Designing a minibinder for a Treponema RelE/ParE family toxin

An arginine in a target loop, met by acidic side chains from the binder, is the most distinctive residue of this site. The target is a type II toxin-antitoxin system toxin of the RelE/ParE family from Treponema, and the binder is a 94-residue helical protein. All structures and outcomes here are computed predictions, untested by experiment.

Target sequence: MAYKVILSPEAINDIQNIYDYIAYEKQSVINAEAQLSRLQKEITQLDTLPNAFRLYPKEPWHSRGLRYFPIDNYLIFYTVDENNQTVNVLRVIGGQMDLSQIWK

Starting binder: DEEDKLHGEIVKILRKIYAILEKIEENKDKDEKLAEKLAKKAKKLFKKLRKLLKKVDEENRKSAMKDIKRILKRLIKAVKNKKLKKFFKKFKNQ

Modelled complex:
Amino acid sequence: MAYKVILSPEAINDIQNIYDYIAYEKQSVINAEAQLSRLQKEITQLDTLPNAFRLYPKEPWHSRGLRYFPIDNYLIFYTVDENNQTVNVLRVIGGQMDLSQIWK
Amino acid sequence: DEEDKLHGEIVKILRKIYAILEKIEENKDKDEKLAEKLAKKAKKLFKKLRKLLKKVDEENRKSAMKDIKRILKRLIKAVKNKKLKKFFKKFKNQ
Repeated sequence: MAYKVILSPEAINDIQNIYDYIAYEKQSVINAEAQLSRLQKEITQLDTLPNAFRLYPKEPWHSRGLRYFPIDNYLIFYTVDENNQTVNVLRVIGGQMDLSQIWK
Repeated sequence: DEEDKLHGEIVKILRKIYAILEKIEENKDKDEKLAEKLAKKAKKLFKKLRKLLKKVDEENRKSAMKDIKRILKRLIKAVKNKKLKKFFKKFKNQ
């Protein structure tokens, strides 16, 4: 059956910050809404096939089971809990950000 | 990079296979000919998937097989044609 997709408080805040940047700093509500829609669609689709995206190659994240995939200029980071059949979306960050800022 | 593109292609094919599985499950008792036609289409996609999986490192291949085995369990249960069922069982056990 499908996995339950859960967004962390940090991931929710990341998405809000992405929206705010595009809507207000770049002055385009239309592009902000489009970006939010694409992010929501991809996150929702993790409910069926969460194990097919790549494990992050560097430690300590690789051994912790961190997975990621790109969408536009962002990376979505998540883990899979097979025992509870949940997907925990941890962060949605710009592709230029240092991953160490996620898990010190 | 090339590894991210490869995993994207694998997910894309798996999403197609999953959609076909749902259609097979909907039609298996209503239209056996349609369900068999759909199962043949899934078989073709699994052949393409096998080629892509050979290019993926062993750890990520084993991870993707977790999702693939769940799909195959449902396909094996839903498909009545013995030859097609045998194909999916063989894929599941590799």

Every mutation is made in the binder. Each mutant is built from and compared with the reference, the best design so far.

1. After H to K at position 7, the binder is predicted to bind far more loosely. H7, in the first helix, hydrogen-bonds to the backbone of target A52 and lies against target R54. The mutant cannot be placed reliably on the target, perhaps because lysine brings a positive charge beside that arginine.

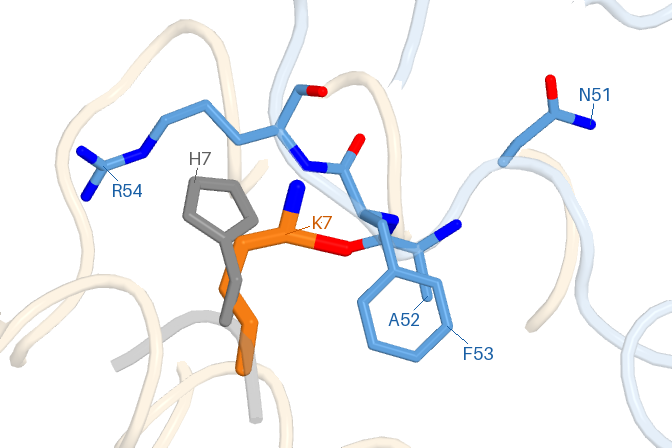
H to K at position 7 near target N51, A52, F53 and R54, with the old side chain gray, the new one orange and target residues blue. Throughout, dashed lines are the polar contacts of just the one model drawn; the text counts only contacts that most of the models share.

2. Introduced into the reference, R to A at position 15 produces a predicted loss in binding. R15, also in the first helix, forms a salt bridge with target E42, hydrogen-bonds to Q45 and rests against Q45 and L49. Alanine has neither the charge nor the reach for this, and the mutant's placement is uncertain.

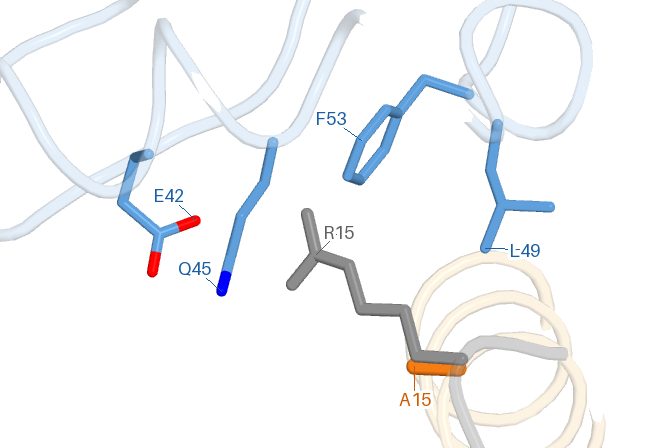
R to A at position 15, with target E42, Q45, L49 and F53.

3. The mutant with A to T at position 64 is predicted to bind about as strongly as the reference. This third-helix residue still touches target A52 but loses its backbone hydrogen bond to N51. Binder R70 gains one to the backbone of target T48, which may compensate. A64 stays.

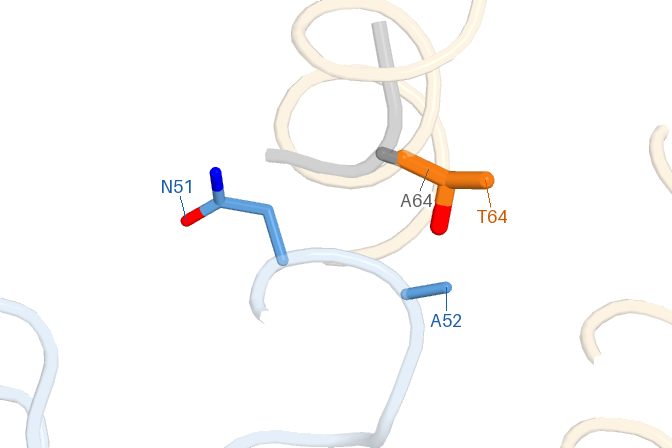
A to T at position 64, with target N51 and A52.

4. Consider D to Y at position 67: predicted affinity is greatly lowered. From the third helix, D67 touches target L49 and hydrogen-bonds to N51 and to the backbone of N51 and A52. A small carboxylate suits a loop's backbone amides, and a bulky ring probably cannot replace it. No dependable binding arrangement emerges.

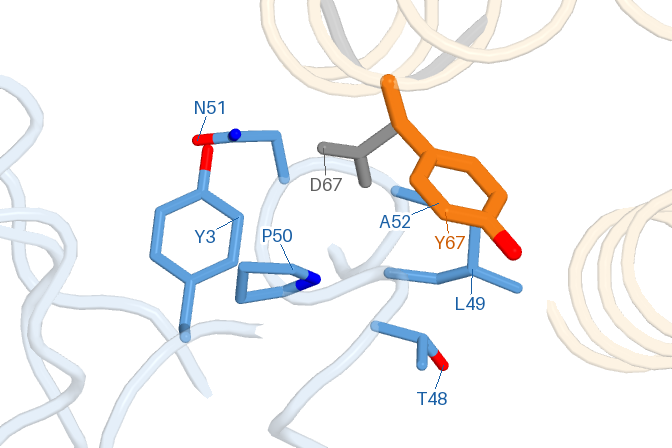
D to Y at position 67, overlaid on the earlier design's pose, with target Y3, T48, L49, P50, N51 and A52.

5. After R to F at position 15, the binder is expected to bind more loosely. The ring touches target L49 but cannot make arginine's bonds to E42 and Q45. Binder H7, L14 and A64 also lose contacts, although R70 gains a hydrogen bond. Hydrophobic bulk seems a poor substitute for the polar interactions.

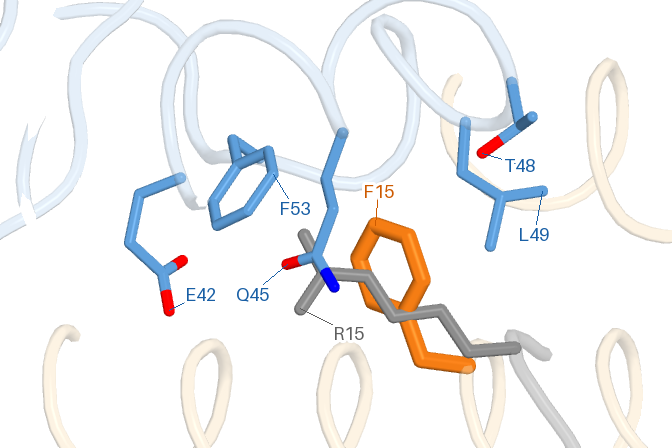
R to F at position 15, with target E42, Q45, T48, L49 and F53.

6. Introduced into the reference, Y to F at position 18 produces no net change in predicted binding. This first-helix ring keeps its contact with target T48 and also touches M1, suggesting that the hydroxyl contributes little. Y18 stays.

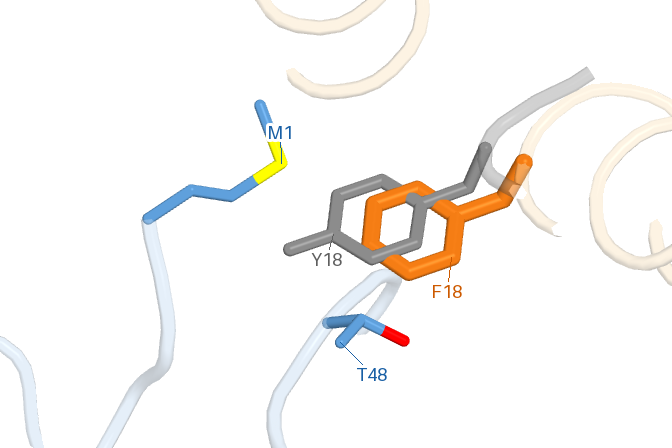
Y to F at position 18, with target M1 and T48.

7. The mutant with N to Y at position 60 is expected to bind about as strongly as the reference. N60, in the third helix, touches target R54 and hydrogen-bonds to the L55 backbone. Tyrosine instead touches A52 and bonds to its backbone, while binder D1 and E3 lose contacts with target R54, and D4 its hydrogen bond to target Y68. The contacts do not explain why this costs so little. N60 stays.

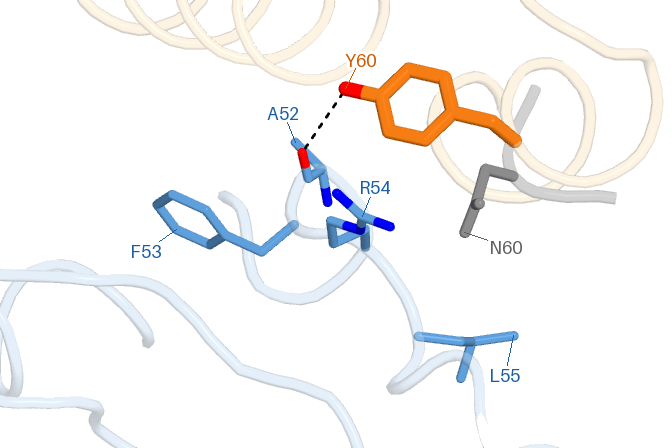
N to Y at position 60, with target A52, F53, R54 and L55.

8. Consider R to N at position 15: predicted affinity is lowered. Asparagine only grazes target Q45 and L49, the salt bridge to E42 disappears, and binder L14 loses contact with L49. A short, neutral polar side chain apparently cannot span the gap.

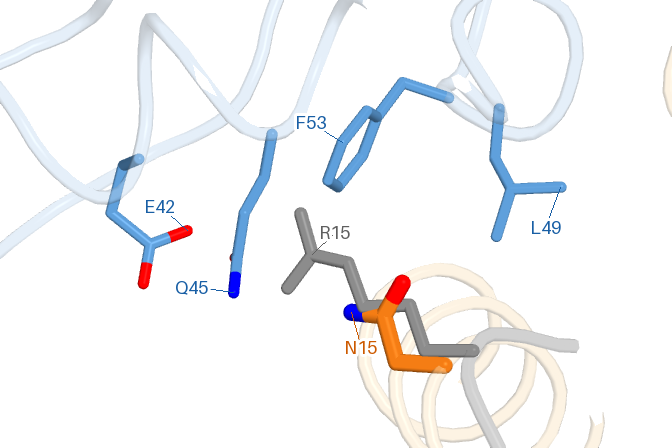
R to N at position 15, with target E42, Q45, L49 and F53.

9. After H to Y at position 7, the binder is predicted to bind more tightly. Tyrosine gives up the hydrogen bond to target A52 but lies against F53 as well as R54. Binder E3 gains a salt bridge to R54, while A64 loses contact with A52. A larger uncharged side chain plausibly suits this aromatic and arginine surface. This mutant becomes the reference.

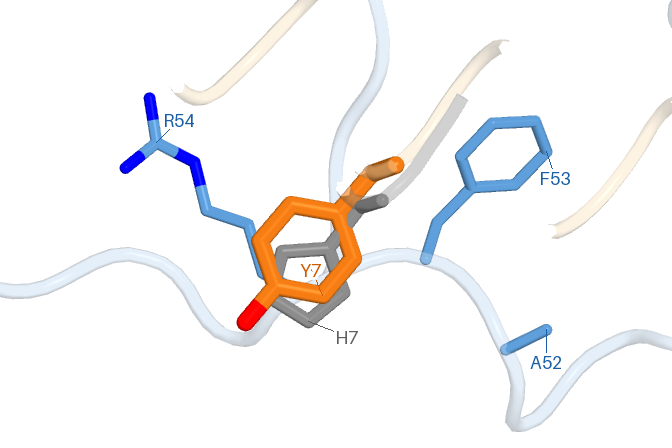
H to Y at position 7, with target A52, F53 and R54.

10. Introduced into the reference, A to W at position 64 produces a predicted loss in binding. Tryptophan trades the backbone hydrogen bond to target N51 for contact and a hydrogen bond with A52. Binder D67 gains a contact, but D4, Y7 and N60 lose their hold on target P70, F53 and L55, respectively. There seems to be room for threonine here, whereas a large ring disturbs the surrounding fit.

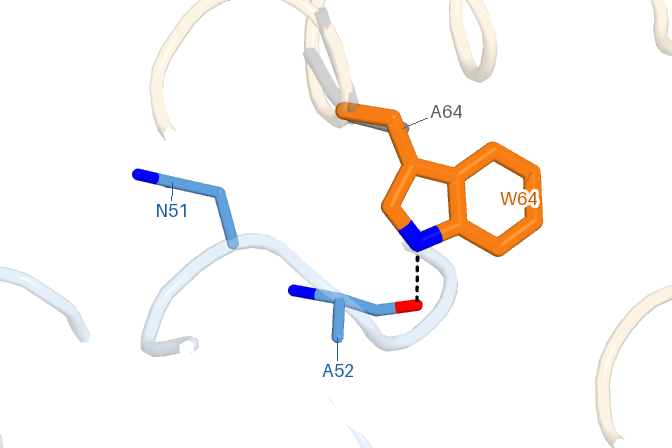
A to W at position 64, with target N51 and A52.

11. The mutant with V to L at position 11 is predicted to bind less strongly than the reference. From the first helix, valine nestles against target A52 and F53, whereas leucine touches L49 instead. Both are hydrophobic, so shape probably makes the difference.

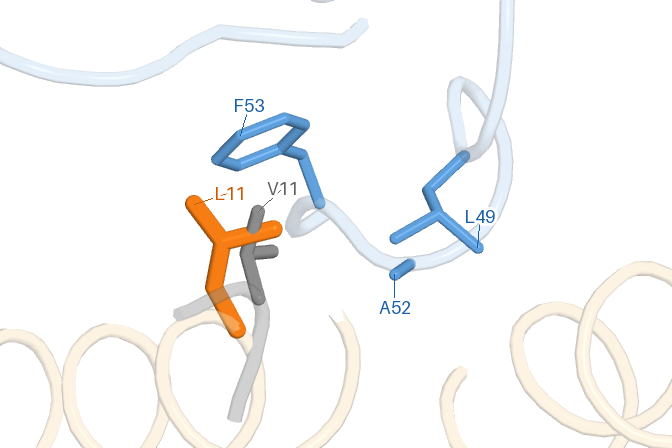
V to L at position 11, with target L49, A52 and F53.

12. Consider Y to L at position 7: predicted affinity is essentially unchanged. Leucine keeps the contact with target R54 but not F53. Among other shifts, binder E3 loses its salt bridge and A64 regains contact with target A52. A ring therefore seems optional, and uncharged bulk against R54 may be what counts. Y7 stays.

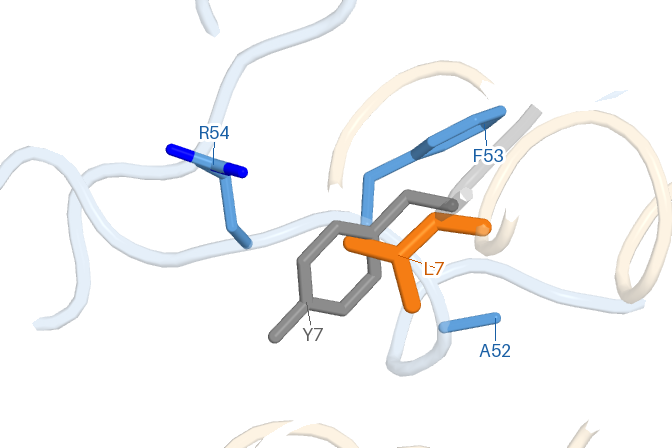
Y to L at position 7, with target A52, F53 and R54.

13. After D to I at position 4, the binder is predicted to bind more loosely. In the reference, this first-helix aspartate forms a salt bridge with target R54 and touches P70. Isoleucine touches Y68 and P70, but that nonpolar contact apparently does not repay the lost charge pairing.

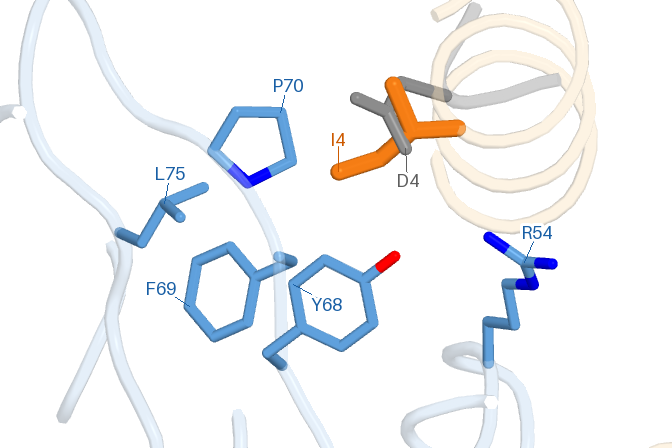
D to I at position 4, with target R54, Y68, F69, P70 and L75.

14. Introduced into the reference, R to E at position 15 produces a predicted loss in binding. Glutamate hardly reaches target Q45 and L49, and arginine's bonds to E42 and Q45 are gone. Its negative charge may also be unwelcome near E42.

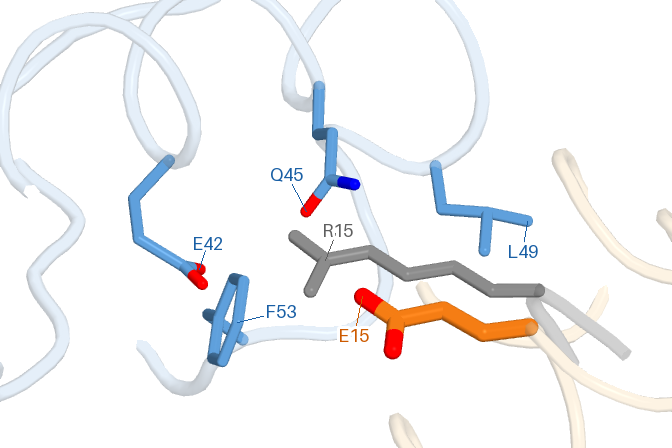
R to E at position 15, with target E42, Q45, L49 and F53.

15. The mutant with L to V at position 14 is expected to bind less strongly than the reference. Either side chain touches target L49 from the first helix, so the contacts do not explain the loss. Valine is shorter and less favorable in helices, and either property could matter.

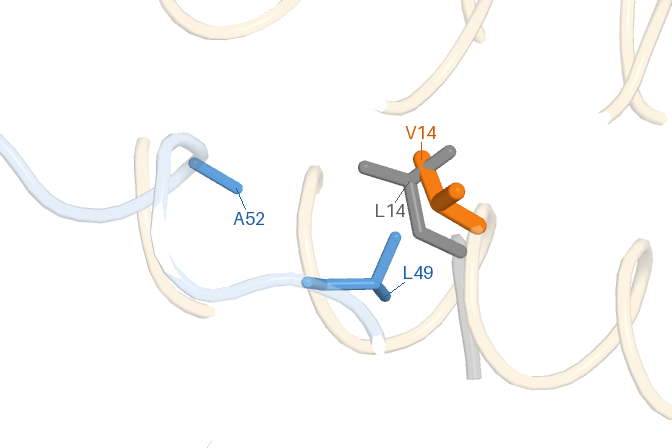
L to V at position 14, with target L49 and A52.

16. Consider G to W at position 8: predicted affinity is greatly raised. Glycine, in the first helix, only brushes target F53. Tryptophan lies against E42, F53, F69 and P70 and hydrogen-bonds to the P70 backbone, while binder I71 gains contact with target L49. The indole probably fills a vacant, largely hydrophobic space, with its NH offering a polar anchor. This mutant becomes the reference.

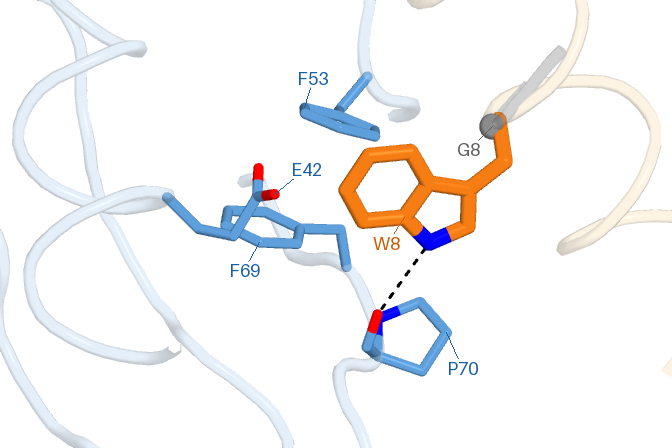
G to W at position 8, with target E42, F53, F69 and P70.

17. After R to K at position 15, the binder is expected to bind far more loosely. Lysine keeps the salt bridge to target E42 and the hydrogen bond to Q45, and it touches L49, which binder I71 no longer does. These small differences do not explain so large a loss. Arginine's broad, flat guanidinium group may supply something that charge alone cannot.

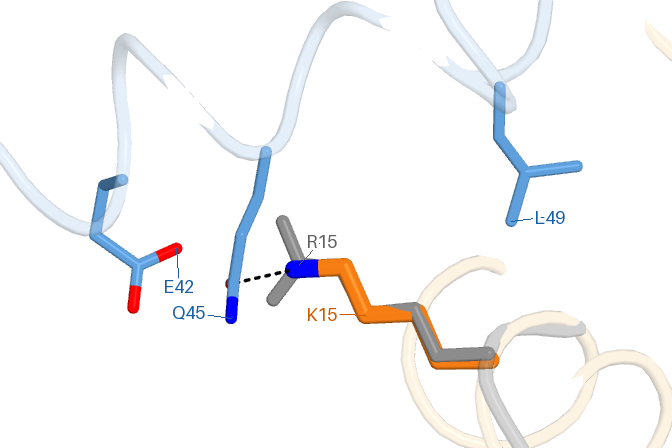
R to K at position 15, with target E42, Q45 and L49.

18. Introduced into the reference, S to G at position 63 produces a predicted gain in binding. Serine, in the third helix, hydrogen-bonds to target R67 and the N51 backbone, while glycine makes only glancing contact with either. The contacts do not account for the gain, though removing the side chain might ease crowding. This mutant becomes the reference.

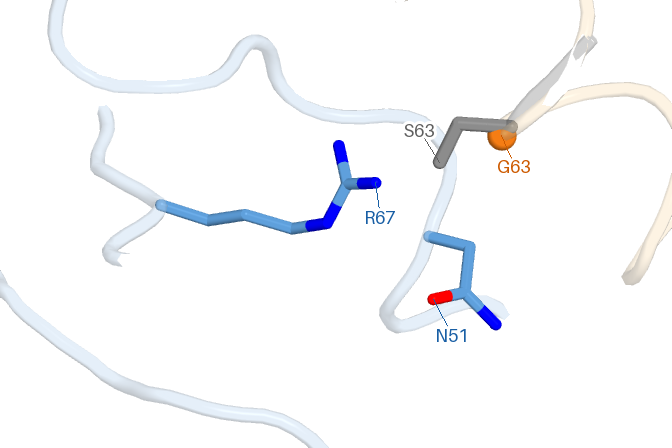
S to G at position 63, with target N51 and R67.

The best design carries H to Y at position 7, G to W at position 8 and S to G at position 63. Its interface is modelled with confidence, and it is predicted to bind far more strongly than the starting binder.

Final binder: DEEDKLYWEIVKILRKIYAILEKIEENKDKDEKLAEKLAKKAKKLFKKLRKLLKKVDEENRKGAMKDIKRILKRLIKAVKNKKLKKFFKKFKNQ

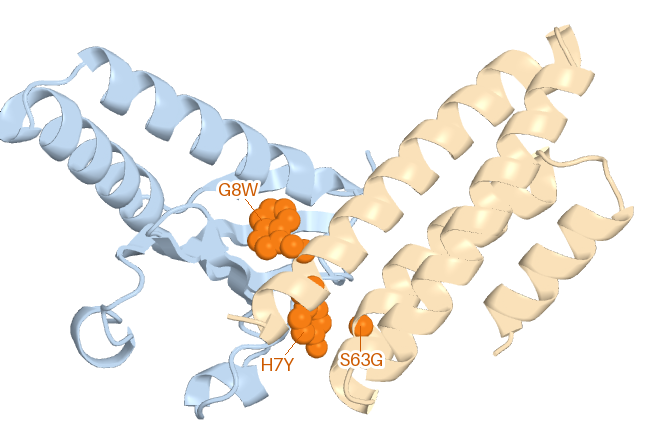
The final complex, with the target pale blue, the binder pale orange and side chains that differ from the start as orange spheres.

For this target, the predictions favor a binder whose first and third helices grip the loop from L49 to L55. On the first helix, they favor tryptophan at position 8 against target F53, F69 and P70, and arginine at 15 facing target E42 and Q45. Target R54 is best met by an acidic residue at binder position 4 and uncharged bulk, tyrosine or leucine, at 7. Binder V11 and L14 supply the hydrophobic fit, and position 18 accepts tyrosine or phenylalanine.

On the third helix, the predictions favor aspartate at 67 to hold the backbone of target N51 and A52, glycine at 63 and a small residue at 64, while 60 tolerates asparagine or tyrosine. They argue against lysine at 7, large rings at 64 or 67, isoleucine at 4, exchanging valine and leucine at 11 or 14, and every tested replacement for R15, even lysine.